# Substitutions in a minibinder against a SpoVG family protein

The target was a SpoVG family protein from the Microgenomates group.

Target sequence: MKILDTVKIKIRLKGIDDNPLAIVTLNLNDEIELRFCPILWKQSHTGLFFTMPSLKSHGFQNCVVILNEEEYKELQSKVMQEFLEKAKEHYYPDEFKKIEAAVNKEKEEELNIDELPI

Starting minibinder: SEEDAEGEPPALRPYGDQYYQVKMNRFSSLHRRALVAGSDSAAIRRRLVAIFARSMREVFAPKRAERLIRRFQDRLDEVEREFAAEQQ

This is the structural model for those sequences.
């Protein structure tokens, strides 16, 4: 069973200066609920990324790991897309511009990596 | 005792935080592809290390970021040794 076939995404948006900026709940096949998955600002608000729940024990270590990397990347993309749709209607225009810039910077980095002269 | 280095819980998987693990796997795969293709793999490696280091420093505390960067460089050294062995 693929995660994306059964996942339901619920996003709770926080204030623009909060970190996490958002808290995500993933419902897997109506059988498992992963709570407190964060959307985090990078330092200096230069990027945003979604990750799985983690423990603050000797650094942040994920309590949940999605072993199939392709499915994890697809889930991250879906979460961030839904986050942007909700954020556009929730934050003031200047705040949303900051959010959009941080998300686009992550996408630009991915494109630059894909364009390496191999 | 070696499982308790720097106080990490011994029961955790070696992959730890997926943020760094996904980048490490992807970037080491790109480096291997550059080696196989006969590309300028040294230049590509330098760019990958720079991007990886920036990403780690933006997300993790300094001591952990530097440890992860070192682990990534070790991984790339391993990839190069494996490739060299395959050329014999």
């Amino acid at each position: 069973m693929k995660i994306l076939d059964t996942v339901k995404i619920k996003i709770r948006l926080k204030g623009i200066d909060d970190n996490p900026l958002a808290i995500v709940t993933l419902n897997l096949n109506d059988e498992i609920e992963l709570r407190f998955c964060p959307i985090l600002w990078k330092q200096s608000h230069t990027g945003l990324f979604f990750t799985m729940p983690s423990l603050k024990s000797h650094g942040f270590q994920n309590c949940v790991v999605i072993l199939n990397e392709e499915e994890y990347k697809e889930l991250q993309s879906k979460v961030m897309q839904e986050f942007l749709e909700k954020a556009k209607e929730h934050y003031y225009p200047d705040e949303f511009k900051k959010i959009e810039a941080a998300v686009n910077k992550e996408k630009e980095e991915e494109l630059n990596i894909d364009e390496l002269p191999i | 005792s070696e499982e308790d280095a720097e106080g990490e819980p011994p029961a955790l998987r070696p992959y730890g935080d997926q943020y760094y693990q996904v980048k490490m796997n992807r970037f080491s795969s790109l480096h291997r592809r550059a080696l196989v293709a006969g590309s300028d793999s040294a230049a590509i490696r330098r760019r990958l290390v720079a991007i990886f280091a920036r990403s780690m420093r933006e997300v993790f505390a300094p001591k952990r970021a530097e440890r992860l960067i070192r682990r990534f460089q070790d991984r790339l050294d391993e990839v190069e040794r494996e490739f060299a062995a395959e050329q014999q």

All structures and binding effects here, however plausible, were computed rather than measured.

## G7N, E8L, Q18I and I44V

Binder loop residues G7 and E8 had no stable contacts. Q18, in helix 1, hydrogen bonded with target N62 and I66 and lay against V65 and Y72, while the binder's I44, in helix 2, touched target I118.

The mutant ranked about level with the start, which remained the current lead. The binder shifted, placing L8 against target Q43, I18 against target L40, F49 and F60, and V44 against target P117 and I118. New hydrophobic packing may have offset the lost polar contacts.

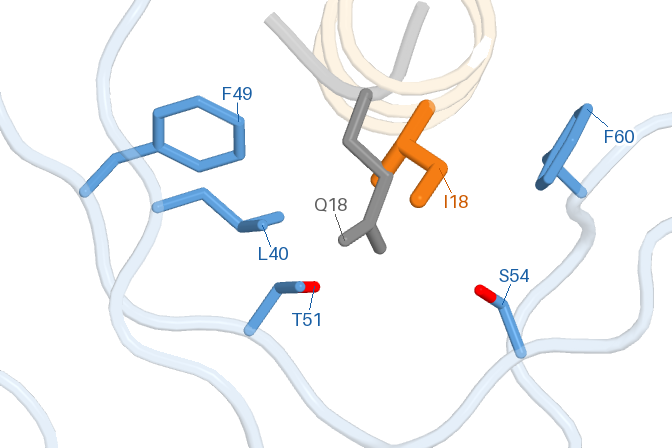
Q18I near target L40, F49, T51, S54 and F60, with the old side chain in gray overlaid on the new pose, the new one in orange and target residues in blue. These views use one predicted model apiece and draw its polar contacts as dashes; the text follows the consensus of the predictions, so the two can differ.

## E6I

E6, in the binder's N-terminal loop, had no lasting hold on the target. Predicted binding was essentially unchanged with isoleucine, and the substitution was dropped. I6 found no partner either, so its hydrophobic surface probably had nothing to contribute.

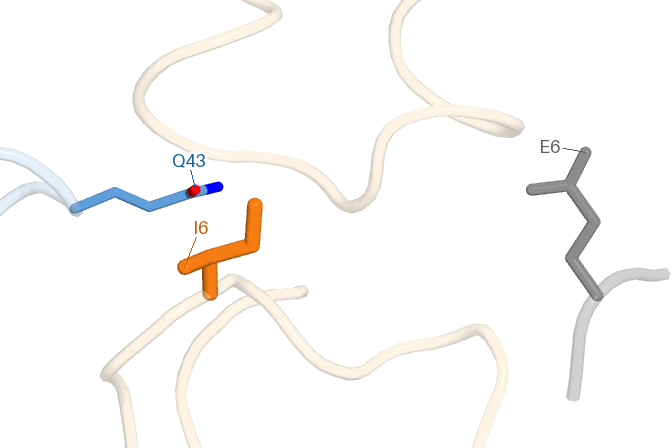
E6I and target Q43, with the old binder overlaid on the new pose.

## Y19I, N25Y, R26M and F60W

In binder helix 1, Y19 hydrogen bonded to target K42 and touched F49, N25 bonded to target E69, and R26 formed salt bridges with target E110 and D114. The binder's F60, in a loop, grazed target Q43.

This mutant ranked worse and was set aside. It could not be placed reliably on the target. Removing several polar interactions together was a plausible cause, though no single substitution could be blamed.

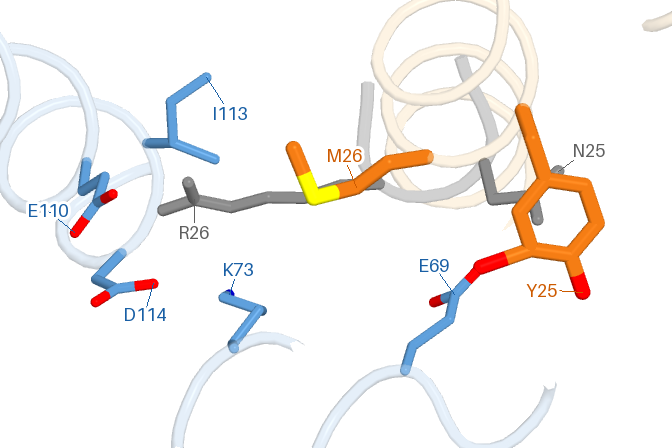
R26M and N25Y with target E69, K73, E110, I113 and D114.

## S55N and V59L

Both positions lay in binder helix 2, where S55 only just reached target E109 and V59 rested on target F49.

The predicted effect was positive, and the mutant became the current lead. N55 hydrogen bonded to target K42 and E109, and L59 packed against target K42 as well as F49. Binder Y19 and K23 also gained polar contacts with target E106 and E109, respectively. An amide can accept a hydrogen bond from lysine while donating one to glutamate, which probably suited this site, although the larger leucine may have contributed too.

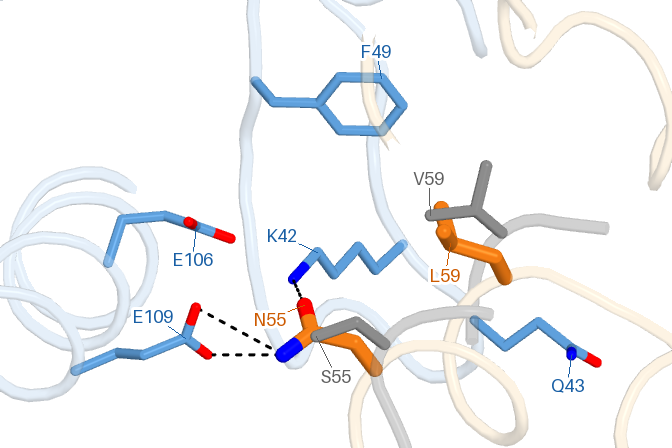
V59L and S55N with target K42, Q43, F49, E106 and E109.

## G16Y

G16, in binder helix 1, made only glancing contact with target T51, F60 and N62.

With tyrosine there, the design ranked far better and took over as the current lead. Y16 packed against target K42, Q43 and F49 and hydrogen bonded to the backbone of W41 and Q43. The pose shifted: binder L12 reached target N19, Y15 reached target T51 and S54, and Q18 let go of target V65 and I66. The ring likely filled space that glycine left empty, with its hydroxyl anchoring it to the target's main chain.

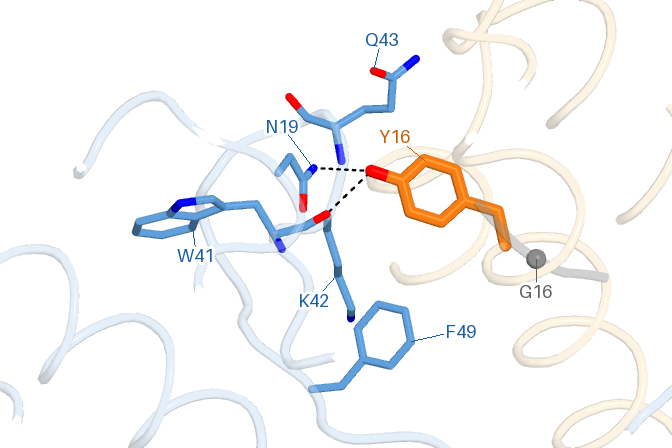
G16Y with target N19, W41, K42, Q43 and F49, the old binder overlaid on the new pose.

## Y16W, R26I, A34Q and L59Q

Binder Y16 and L59 both leaned on target K42, R26 paired with target E69, E110 and D114, and A34 brushed target I118.

The combination was predicted to bind far worse and was discarded. No dependable pose emerged. Tryptophan lacks the tyrosine hydroxyl, isoleucine cannot form salt bridges, and glutamine is more polar than leucine, so several losses may have added up.

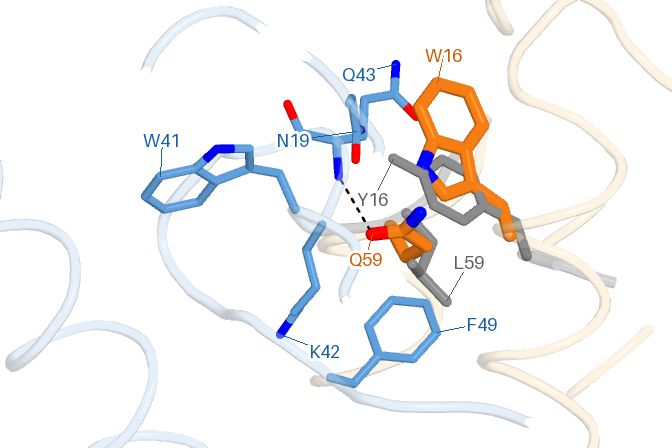
Y16W and L59Q with target N19, W41, K42, Q43 and F49.

## D17L and N55P

D17, in binder helix 1, had no regular partner, whereas N55 linked target K42 and E109.

The pair ranked worse than the current lead. L17 picked up target F60, but P55 merely rested against target E109, without the hydrogen bonds. That loss and proline's tendency to distort helices were likely costs, although D17L may have shared the blame.

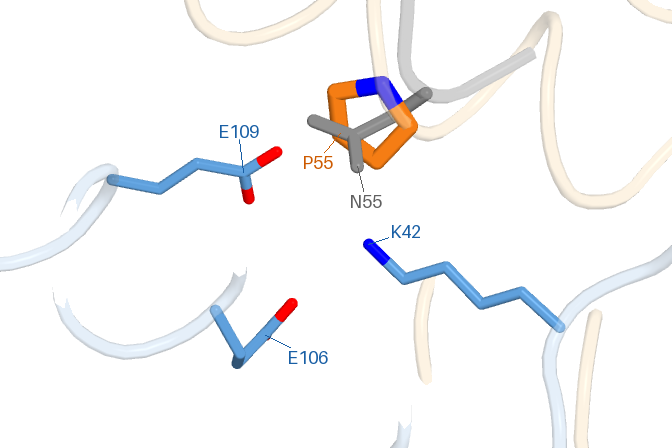
N55P with target K42, E106 and E109.

## R33H

R33, in binder helix 1, skimmed target I118. Histidine made no appreciable difference to the ranking and was not kept. It touched I118 just as lightly, suggesting that this peripheral position contributed little.

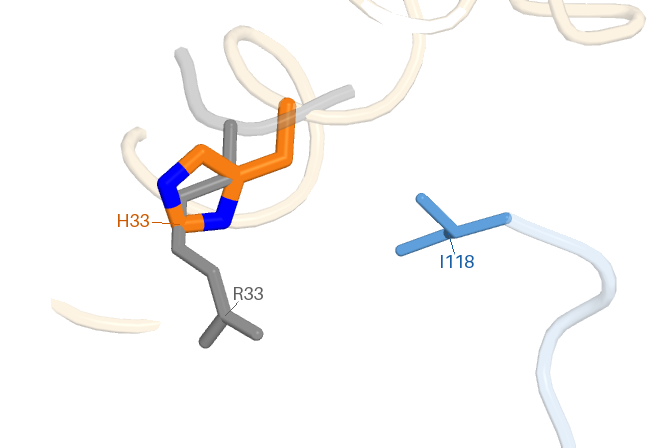
R33H beside target I118.

## E8N

Binder loop residue E8 lay just within reach of target Q43. Replacing it with asparagine had a negative predicted effect. N8 kept the faint contact, while binder K23 lost its salt bridge to target E110. That bridge had also vanished with R33H at no evident cost, so the contacts did not explain the result.

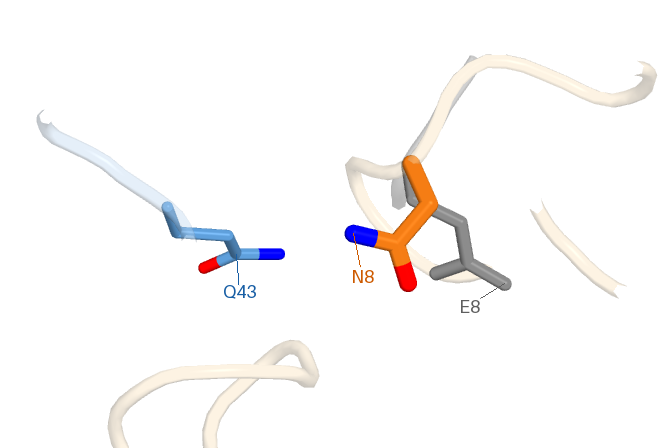
E8N beside target Q43.

## D17G

Binder D17, next to Y16, had no persistent target contact. The glycine mutant ranked far worse. G17 made no steady contact either, but binder Y15 lost target S54, and K23 lost target E110. Glycine's flexibility may have loosened the stretch of helix that presented Y15 and Y16.

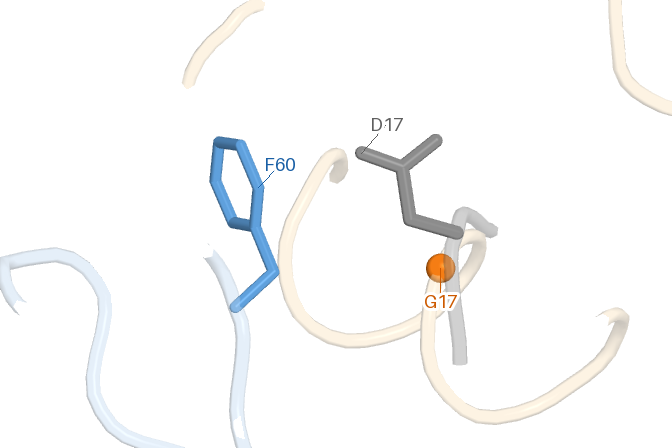
D17G near target F60.

## R13H

R13, early in binder helix 1, did not consistently touch the target. The mutant was predicted to bind worse. H13 was equally unengaged and no other contacts changed, leaving no visible explanation at the interface.

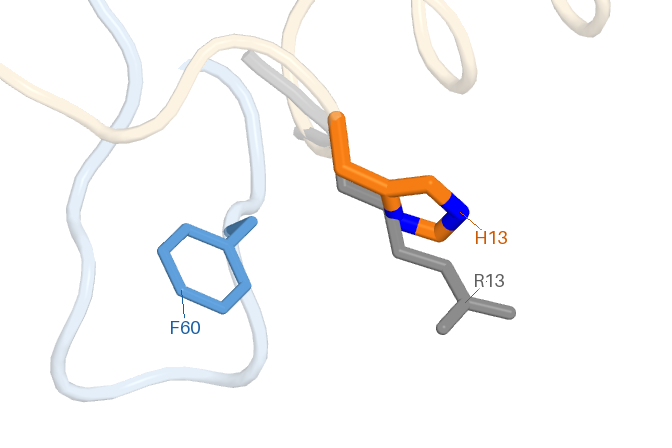
R13H near target F60.

## N55I

This substitution changed only binder N55, the hydrogen bonding partner of target K42 and E109.

The predicted effect was strongly negative. I55 packed against target E109 but bonded to neither residue, and new contacts elsewhere did not compensate. Because isoleucine is roughly the size of asparagine, the result pointed to a need for polar groups between these charged side chains.

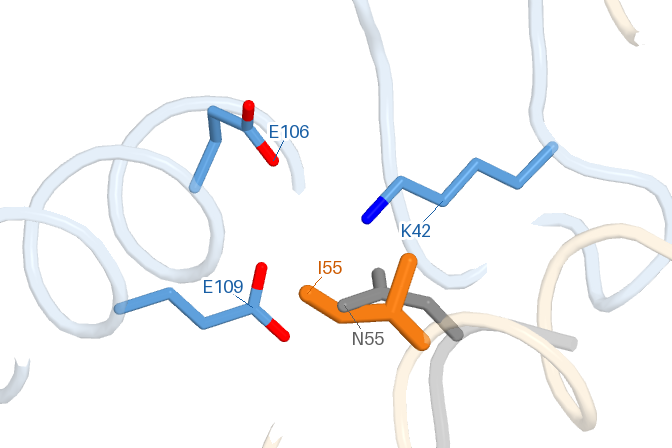
N55I with target K42, E106 and E109.

## N55Q and L59V

In the current lead, N55 bridged target K42 and E109, while L59 pressed against that same lysine.

Lengthening the amide and restoring valine gave a mutant that ranked far worse. Q55 bonded to target E109 only, V59 still touched target K42, and binder Y19 lost its bond to target E106. Glutamine may have been too long to bridge the pair, though its effect could not be separated from that of the smaller valine.

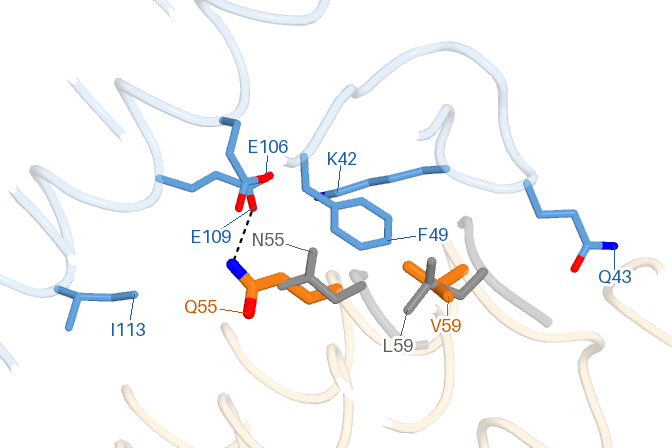
N55Q and L59V with target K42, Q43, F49, E106, E109 and I113.

## E58F

E58, in binder helix 2, formed salt bridges with target K42 and K105, a hydrogen bond with T46 and backbone bonds with Q43 and S44. It also sat near the like charge of target E106.

Phenylalanine ranked worse. F58 packed against target K42 and T46 and kept the backbone bond to Q43, but the salt bridges and the other hydrogen bonds disappeared. Pairing with the lysines was apparently worth more than relieving any repulsion from E106.

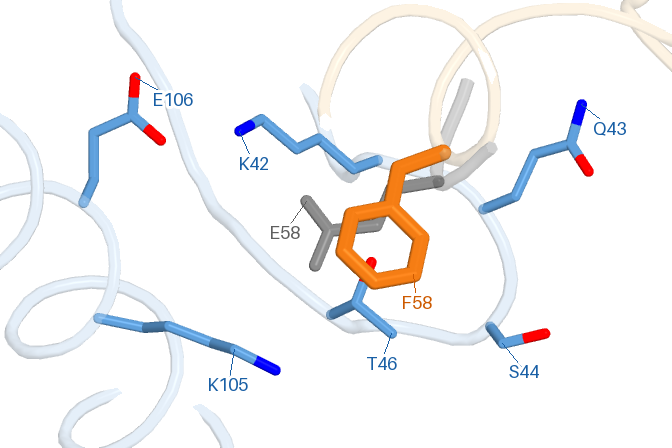
E58F with target K42, Q43, S44, T46, K105 and E106.

## P9D and R13G

Binder loop residue P9 lightly touched target Q43, and R13 had no stable partner.

The predicted effect was neutral, so the current lead stayed. Neither D9 nor G13 engaged the target. Arginine therefore did not seem essential at position 13, despite the histidine result, unless P9D masked its loss.

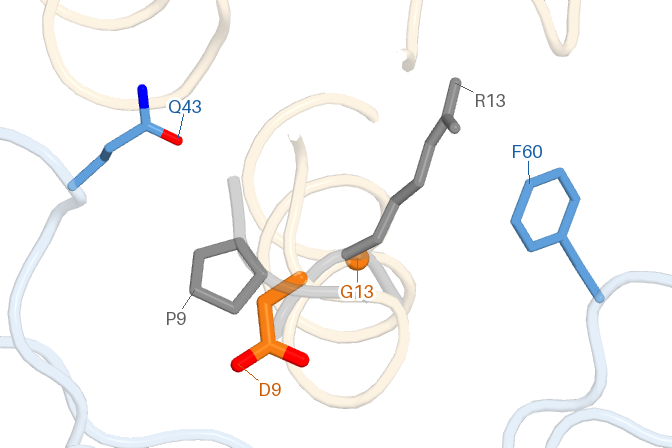
P9D and R13G with target Q43 and F60.

## P9D, D17E, V22Y and L68K

Apart from P9 grazing target Q43, none of these binder residues had a lasting contact in the current lead. D17 and V22 lay in helix 1, and L68 in helix 3.

The mutant was predicted to bind better and became the current lead. Y22 packed against target Y72 and hydrogen bonded to Q76, while D9, E17 and K68 stayed unengaged. Binder A34 settled against target I118, although Q18 lost its bond to target N62 and Y19 parted from target K42. Tyrosine's longer reach offered the most visible explanation, but V22Y was never tested alone.

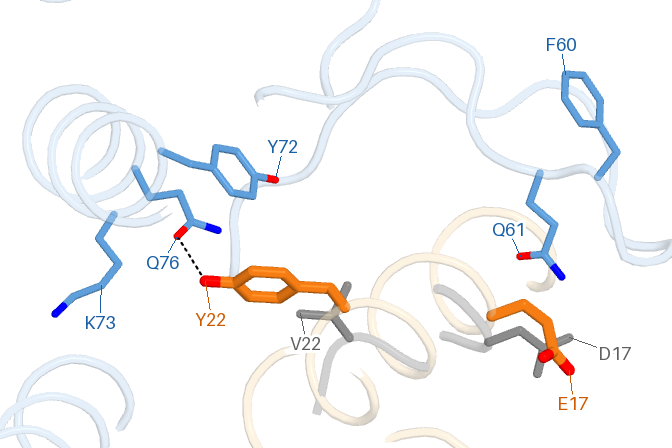
V22Y and D17E with target F60, Q61, Y72, K73 and Q76.

## I44R

I44, in binder helix 2, nestled against P117 and I118 at the target's C-terminal end.

With arginine, the design ranked worse. R44 packed against target L116 and P117 and bonded to their backbone, but neither it nor binder L30 held target I118 any longer. The new hydrogen bonds probably did not repay the disturbed hydrophobic packing around this tail.

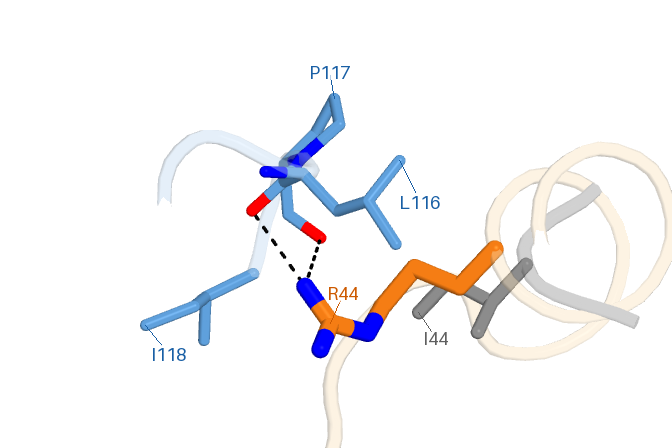
I44R with target L116, P117 and I118.

## E17D, R26K, F27S and R33W

All of these lay in binder helix 1. R26 packed against target E69, K73 and I113 and formed salt bridges with E69 and E110. Binder F27 touched target I113, R33 brushed target I118, and E17 had no steady partner.

Predicted binding was far worse, and the mutant was rejected. K26 kept the salt bridges but lost the packing, and S27 no longer reached target I113. D17 and W33 only grazed target F60 and I118, respectively, and binder Y22 lost its bond to target Q76. Uncovering I113 was a likely cost, though the substitutions were not separated.

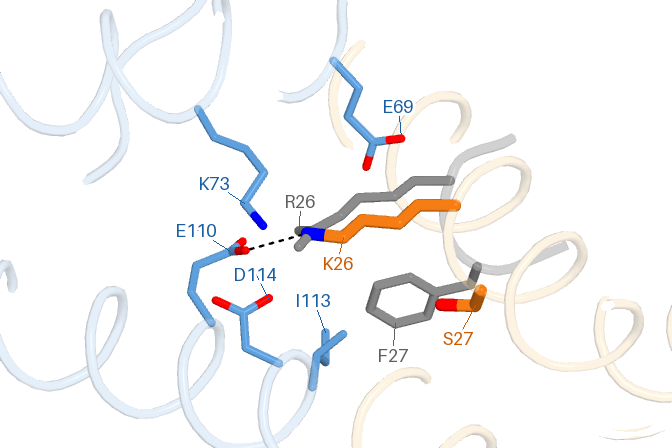
R26K and F27S with target E69, K73, E110, I113 and D114.

## The resulting design

The best design overall carried P9D, G16Y, D17E, V22Y, S55N, V59L and L68K. It ranked far better than the start, and its interface was predicted with confidence.

Final sequence: SEEDAEGEDPALRPYYEQYYQYKMNRFSSLHRRALVAGSDSAAIRRRLVAIFARNMRELFAPKRAERKIRRFQDRLDEVEREFAAEQQ

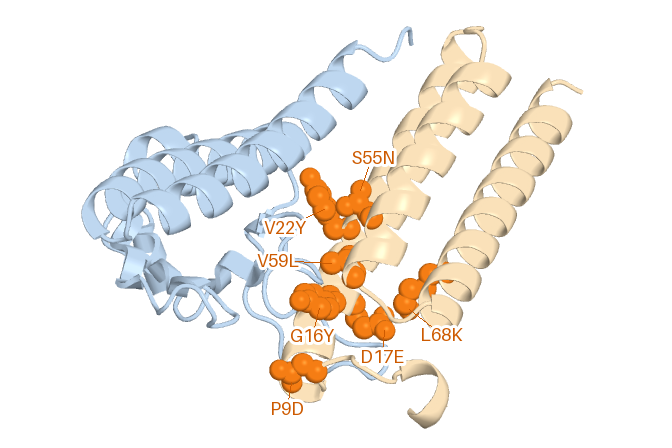
The whole final complex, with the target in pale blue, the binder in pale orange and side chains that differ from the start as orange spheres.

## What the predictions favored

The clearest preferences centered on target K42 and F49. The predictions favored tyrosine at binder position 16, which in the final model packed against target F49 and bonded to N19 and the W41 backbone. In helix 2, they favored asparagine at 55 to bridge target K42 and E109, and glutamate at 58 to pair with target K42 and K105. Leucine at 59 supplied hydrophobic packing, though its benefit was never isolated.

Along helix 1, the favored design used aromatic side chains: Y15 against target P38, L40 and P53, Y19 against target F49, and Y22 against target Y72. Binder K23 and R26 met the target's glutamates, while R26 and F27 covered target I113. The target's L116 to I118 tail was held mainly by nonpolar binder residues, including L30, A34, I44 and L48.

The predictions disfavored hydrophobic replacements at binder positions 55 and 58, arginine at 44, glycine at 17, and the combinations that removed R26 along with other interface residues. E8N and R13H also ranked worse, so having little target contact did not make a position safe to change.